Client: The target is a TIGR03067 domain-containing protein from Opitutaceae, or possibly one domain of it: MAAESVNDFEGDWSVVGGRLGGASIPLPETTLSICADAYVVTSETGRDTGKLVWGDADGPLTVDLIGTTGAHAGNTIKAIARVRGDVMQLCYTVDGSARPDGFDVASGTPVVTVRYRRVRANA

The starting nanobody is: QVQLQESGGGLVQAGGSLRLSCKASGISLGRAVNTWYRQAPGKERELVALIDRRGKTDTVDSVKGRFTISRDNVQNTVYLEMNNLKPEDTAVYYCNALFIRRFLSYWGQGTQVTVSS

Consultant: The complexes discussed here are models, and every binding outcome is predicted from them rather than measured.

Client: Numbering straight along each chain, the first round makes Phe103→Tyr and Ser105→Thr in the binder's CDR3. What happens?

Consultant: Phe103 sits among the target's Tyr39, Val41, Leu65, His72, Leu90 and Tyr92, while Ser105 hydrogen-bonds to the backbone of target Val94. Predicted affinity decreases sharply, so the starting design remains the parent. Tyr103 hydrogen-bonds to target Tyr116 but loses Tyr39, Val41 and a backbone bond to His72. Thr105 packs against Val94 and Asp95 without serine's bond. Either lost bond could matter.

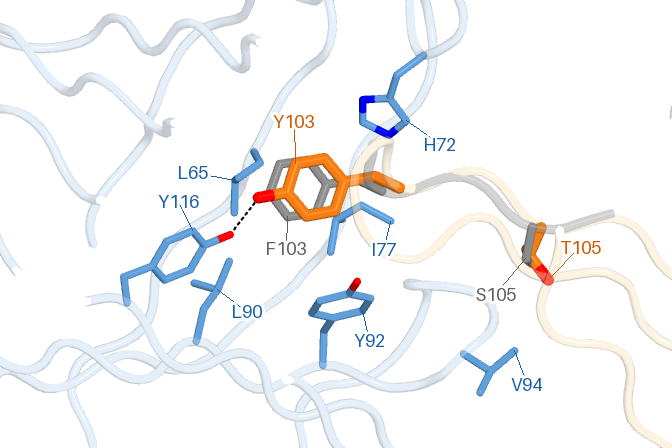
Phe103→Tyr and Ser105→Thr are shown near target His72, Val94 and Tyr116, with old side chains gray, new ones orange and target residues blue. Here and below, any dashes link polar atoms that lie close in one sampled model; some don't hold up in repeat predictions, and the text doesn't count them.

Client: What about Arg53→Trp in CDR2, with Ile100→Leu and Leu104→His in CDR3?

Consultant: Arg53 rests on target Pro28, Ile100 on Ile25, Leu27 and Val112, and Leu104 on Ala71 and His72. Predicted affinity is far lower, and the parent stays. No reliable binding arrangement emerges, so contacts cannot identify the cause.

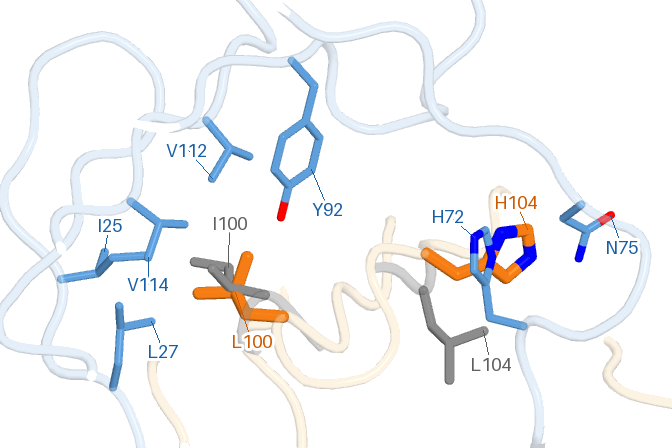
Ile100→Leu and Leu104→His appear with target Ile25, Leu27, His72 and Val112.

Client: And Asp58→Ile in CDR2 with Arg101→Phe in CDR3?

Consultant: Asp58 grazes target Ala23. Arg101 packs against target Leu27, Pro28 and Thr30, hydrogen-bonds to Thr30 and forms a salt bridge with Glu44. This pair lowers predicted affinity and is dropped. Phe101 lies against Val15, Ile25, Pro28 and Val114, while the binder's Val33 and Asp52 lose target Ile25. Ile58 only brushes Leu20. The ring may gain its hydrophobic contacts at its neighbors' expense.

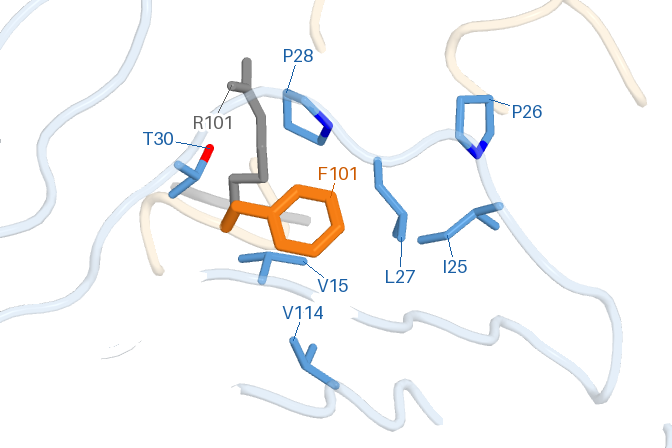
Arg101→Phe is shown among target Val15, Ile25, Pro28 and Thr30.

Client: How do Arg53→Ile, Asp58→Thr and Arg102→His fare together?

Consultant: On the target, Arg53 touches Pro28, Asp58 skims Ala23, and Arg102 makes a salt bridge with Asp48. Predicted affinity increases, and this becomes the parent. Ile53 packs on Pro26, Thr58 still skims Ala23, and His102 hydrogen-bonds to Asp48 while packing on Ala71. Isoleucine plausibly suits the nonpolar proline ring, and histidine offers both a polar bond and a flat packing face, though their contributions cannot be separated.

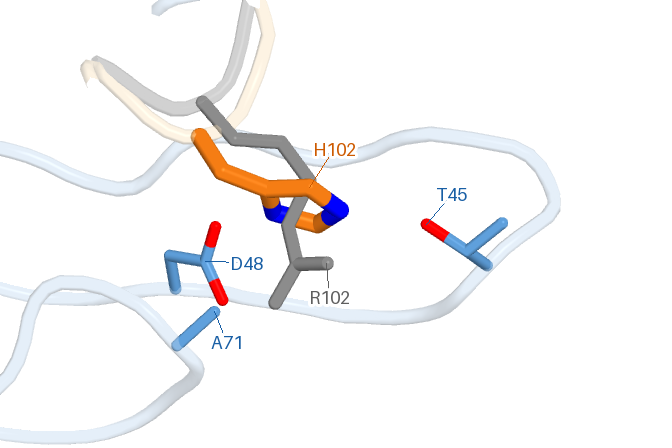
Arg102→His is drawn beside target Thr45, Asp48 and Ala71.

Client: What do Leu50→Trp and Arg54→Ser do in CDR2?

Consultant: Leu50 contacts target Ile25, and Arg54 contacts Pro26. Predicted affinity is much lower, so neither is kept. Trp50 lies against Leu20 and Ala23 instead, and Ser54 hardly reaches Pro26. The binder's framework Leu47 also loses its backbone hydrogen bond with target Gly108, suggesting that the bulky indole may displace the adjoining surface.

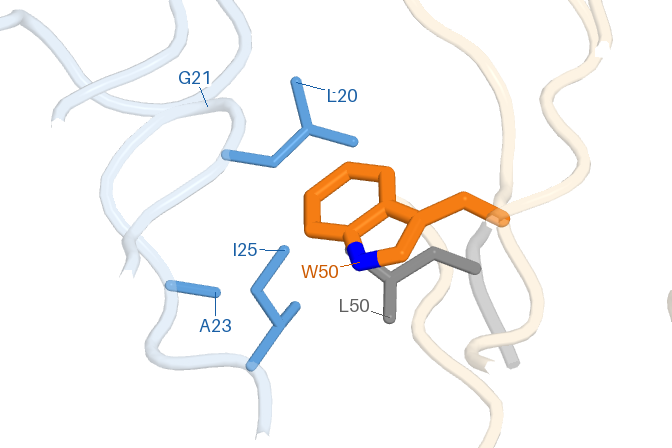
Leu50→Trp is shown with target Leu20, Gly21, Ala23 and Ile25.

Client: Suppose CDR3 takes Ile100→Leu, Phe103→Gln and Ser105→Trp.

Consultant: Ile100 packs on target Ile25, Leu27 and Val112, Phe103 occupies the pocket around Leu65 and Tyr92, and Ser105 bonds to Val94. A large decrease in predicted affinity leaves the parent in place. Leu100 loses Val112, and Gln103 retains only Ile77. Trp105 keeps the Val94 bond and spreads onto Ile77 and Tyr92. A polar amide may suit that largely hydrophobic pocket poorly, but the other mutations could contribute.

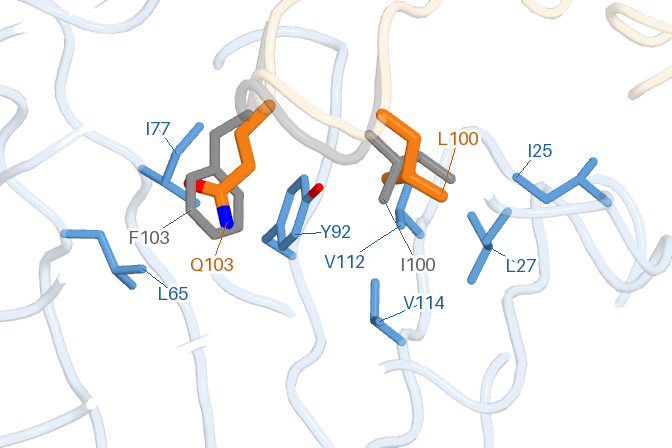
Phe103→Gln and Ile100→Leu appear with target Leu27, Ile77, Tyr92 and Val112.

Client: What about Val33→Phe in CDR1, plus Phe103→Ile and Ser105→Ile?

Consultant: Val33 touches target Ile25, Phe103 sits in its pocket, and Ser105 bonds to target Val94. Predicted affinity decreases steeply, and the set is discarded. The model finds no convincing placement. Isoleucine cannot make a side-chain hydrogen bond as serine can, but that is only one possible cause.

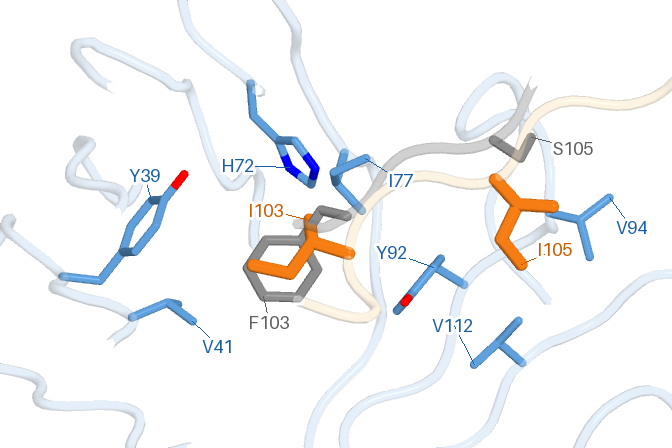
Phe103→Ile and Ser105→Ile are drawn near target His72, Ile77, Tyr92 and Val94.

Client: And Asp52→Ser, Asn96→Val and Ile100→Phe?

Consultant: Asp52 in CDR2 contacts target Pro26, Asn96 in CDR3 grazes Val94, and Ile100 meets Ile25, Leu27 and Val112. Predicted affinity is about the same, so the parent stands. Ser52 and Phe100 keep the same partners, while Val96 has no lasting contact. The hydrophobic patch facing binder position 100 apparently has room for a phenyl ring.

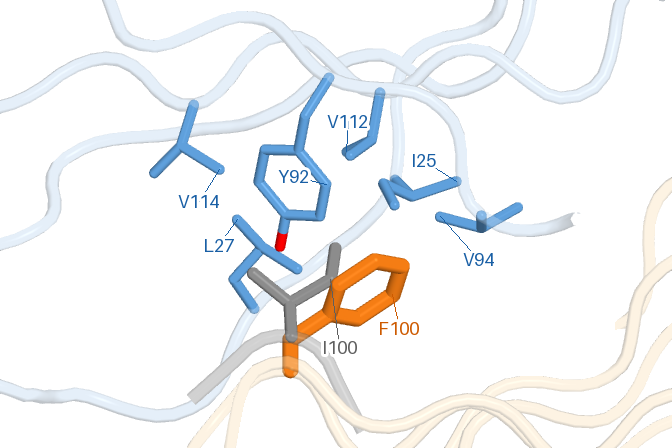
Ile100→Phe is shown against target Ile25, Leu27 and Val112.

Client: What follows from Ile100→Asn with Phe103→Tyr?

Consultant: Both original residues face mostly nonpolar target surface, Ile100 around Leu27 and Phe103 around Leu65. Predicted affinity is far lower, and the parent is retained. The complex is too uncertain to read contacts from. Both mutations add polar groups, which may be costly to bury without hydrogen-bond partners.

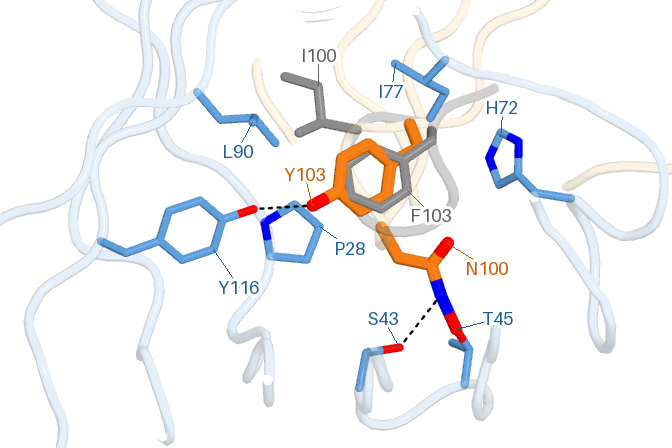
Phe103→Tyr and Ile100→Asn appear with target Pro28, His72, Leu90 and Tyr116.

Client: How about Ile100→Trp and Leu104→Pro?

Consultant: Ile100 covers the target's Leu27 patch, and Leu104 touches Ala71. Here predicted affinity decreases greatly, so both are set aside. No dependable complex results. Tryptophan may be too large, or proline may restrict the CDR3 backbone.

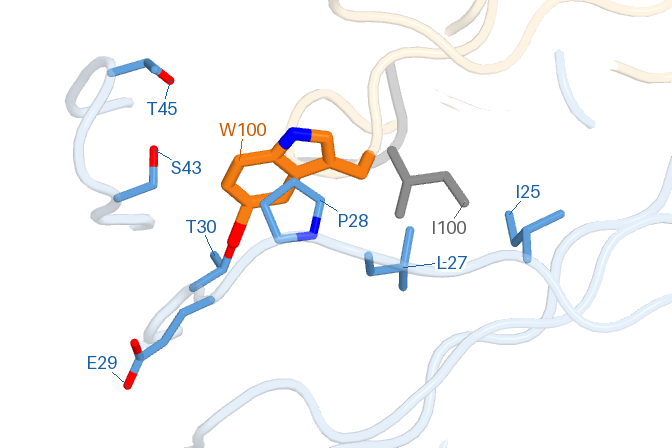
Ile100→Trp is drawn with target Ile25, Leu27, Pro28 and Thr30.

Client: What do Asp52→Phe, Arg101→Ser and His102→Ser give?

Consultant: Asp52 lies on target Pro26 and Arg101 on Pro28, while His102 bonds to Asp48 and touches Ala71. They give much lower predicted affinity and are not carried forward. With the binder's placement unresolved, crowding by Phe52 and the short reach of the serines remain guesses.

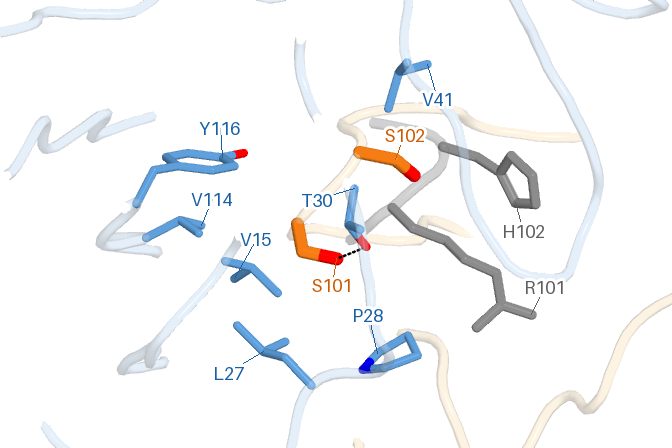
Arg101→Ser and His102→Ser are shown near target Leu27, Pro28, Thr30 and Val41.

Client: And Leu50→Thr with His102→Leu?

Consultant: Leu50 packs on target Ile25, and His102 has its Asp48 bond and Ala71 contact. Predicted affinity decreases, leaving the parent as it is. Thr50 only brushes Leu20 and Ile25. Leu102 sits loosely near Val41, Ser43, Asp48 and His72, and its side chain cannot hydrogen-bond. Thinner packing and the missing bond are both plausible causes.

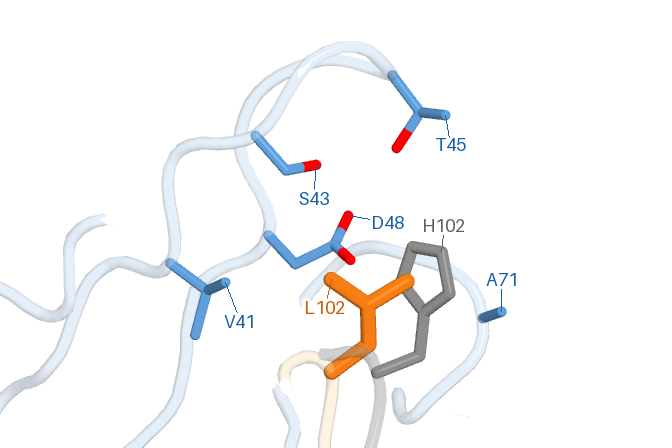
His102→Leu appears beside target Val41, Ser43, Thr45 and Asp48.

Client: What happens with Val33→Thr and Arg101→Glu?

Consultant: Val33 touches target Ile25, and in this parent Arg101 just packs on Pro28. Predicted affinity is higher, making this the new parent. Thr33 keeps Ile25, Glu101 touches Pro28 and Ser43, and the binder's His102 gains a hydrogen bond to target Thr45. Arginine's earlier salt bridge was already absent, so reversing the charge may cost little while letting CDR3 settle better. Thr33 could share the credit.

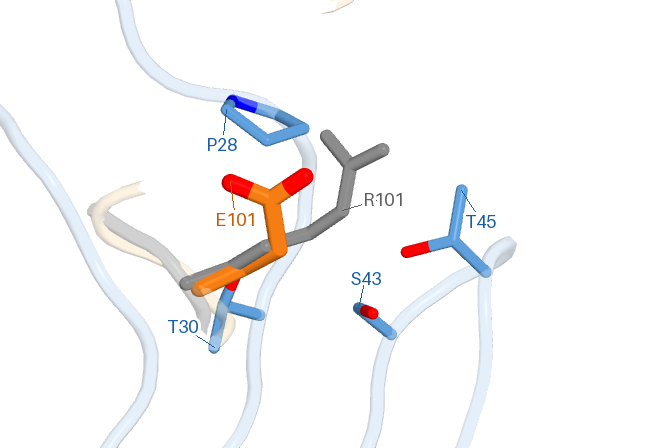
Arg101→Glu is shown with target Pro28, Thr30, Ser43 and Thr45.

Client: What about Gly30→Arg in CDR1 with Phe103→Gly?

Consultant: Gly30 has no stable target contact, whereas Phe103 packs on target Tyr39, Val41, Leu65, His72, Ile77, Leu90 and Tyr92. Predicted affinity is essentially unchanged, and the parent stays. Arg30 finds no steady partner, and Gly103 makes only a backbone hydrogen bond to His72. The contacts do not explain why so much lost packing costs so little. The ring is evidently dispensable here, so its loss alone is a doubtful explanation for the earlier decreases.

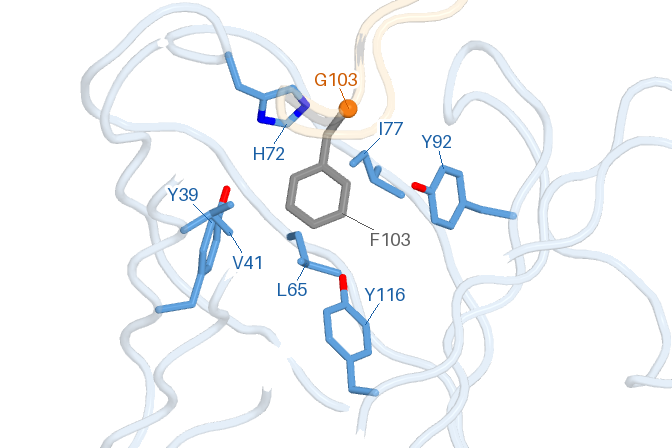
Phe103→Gly is drawn among target Tyr39, Leu65, His72 and Tyr92.

Client: And Lys56→Gly in CDR2 with Phe103→Met?

Consultant: Lys56 makes no persistent target contact, and Phe103 fills the same pocket. Predicted affinity increases, and both mutations enter the parent. Met103 packs on target Leu65, His72, Ile77 and Tyr92, with a backbone bond to His72. A flexible nonpolar chain may fit while leaving the backbone well placed. Gly56 has no steady contact but could influence the shape of CDR2.

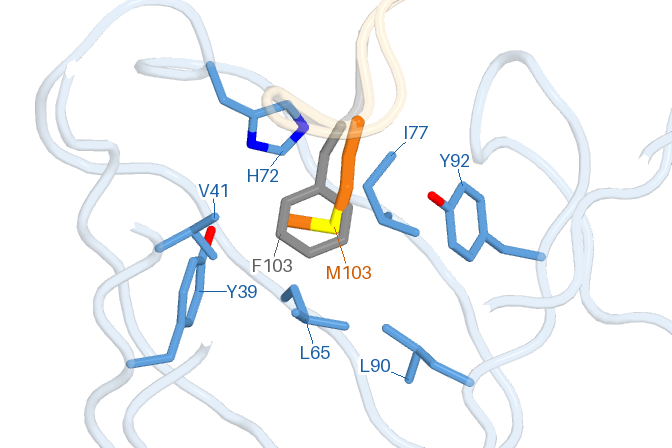
Phe103→Met is shown with target Leu65, His72, Ile77 and Tyr92.

Client: How do Ser28→Ile in CDR1 and Ile100→Val fare?

Consultant: Ser28 has no regular target partner, and Ile100 now packs on target Leu27, Val112 and Val114. There is little change in predicted affinity, so the parent holds. Ile28 also stays unengaged, while Val100 keeps Leu27 and Val112 but loses Val114. A smaller branched side chain seems sufficient.

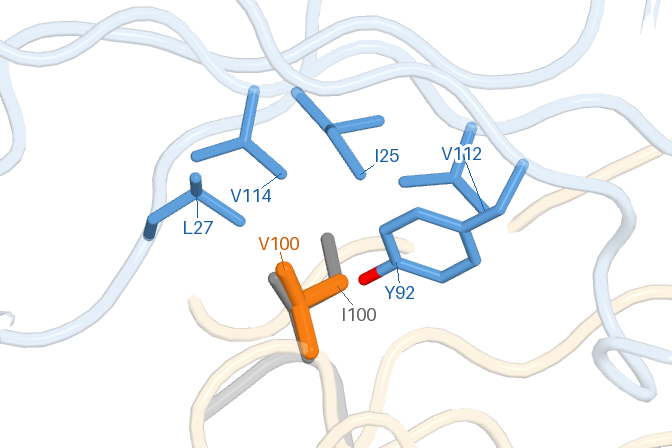
Ile100→Val appears against target Leu27, Val112 and Val114.

Client: What about Ile53→Phe with Ile100→Phe?

Consultant: Ile53 lies along target Pro26, Leu27 and Pro28, and Ile100 meets Leu27, Val112 and Val114. Predicted affinity stays about level, and neither is adopted. Phe53 keeps the same partners. Phe100 holds Leu27 and Val114, giving up Val112 for Val15, Pro28 and Thr30. Extra bulk appears to be tolerated without benefit.

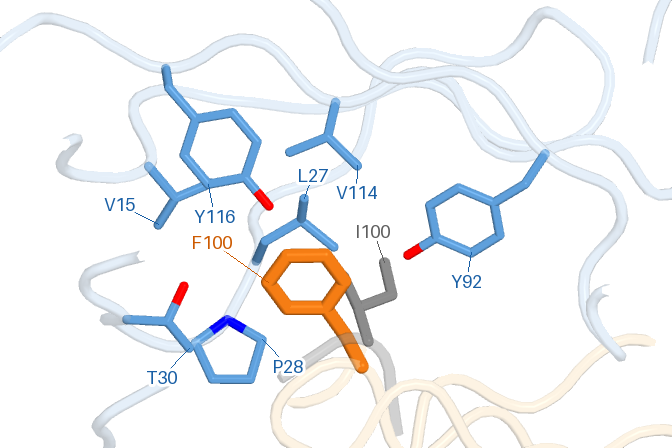
Ile100→Phe is drawn with target Val15, Leu27, Pro28, Thr30 and Val114.

Client: Which design is best overall?

Consultant: The one carrying Val33→Thr, Arg53→Ile, Lys56→Gly, Asp58→Thr, Arg101→Glu, Arg102→His and Phe103→Met, with a confidently modeled interface and far higher predicted affinity than the start: QVQLQESGGGLVQAGGSLRLSCKASGISLGRATNTWYRQAPGKERELVALIDIRGGTTTVDSVKGRFTISRDNVQNTVYLEMNNLKPEDTAVYYCNALFIEHMLSYWGQGTQVTVSS

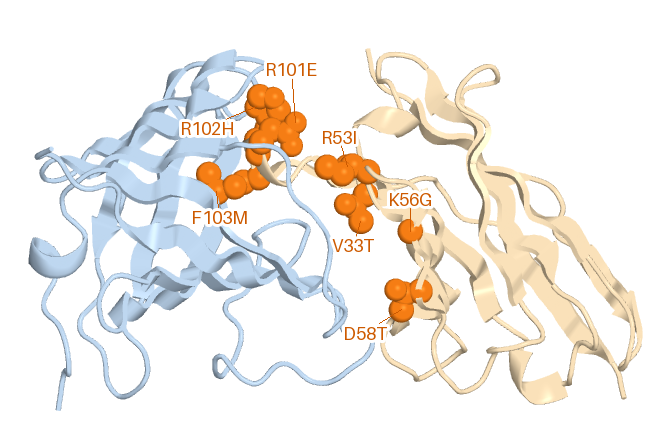
The whole final complex is shown with the target pale blue, the binder pale orange and side chains that differ from the start as orange spheres.

Client: So what does this target want from a binder?

Consultant: The predictions favor nonpolar packing along the target's Ile25 to Pro28 stretch, supplied by binder Leu50, Ile53 and Ile100. Position 100 also reaches target Val112 and Val114, and accepts valine or phenylalanine. In the rest of CDR3, they favor Glu101 beside target Ser43, His102 bonding to Thr45 and Asp48, Met103 in the pocket by Leu65 and Tyr92, Leu104 on Ala71, and Ser105 bonding to the Val94 backbone. The framework contributes too, with Tyr37 on target Pro110, Leu47 on Gly108 and Trp107 on Val94.

They disfavor designs with leucine, asparagine or tryptophan at binder position 100, phenylalanine or serine at 101, or tyrosine, glutamine or isoleucine at 103. The same goes for replacing Leu50, His102, Leu104 or Ser105 with the residues tried. Every mutation came with others, so these preferences are inferences from combinations.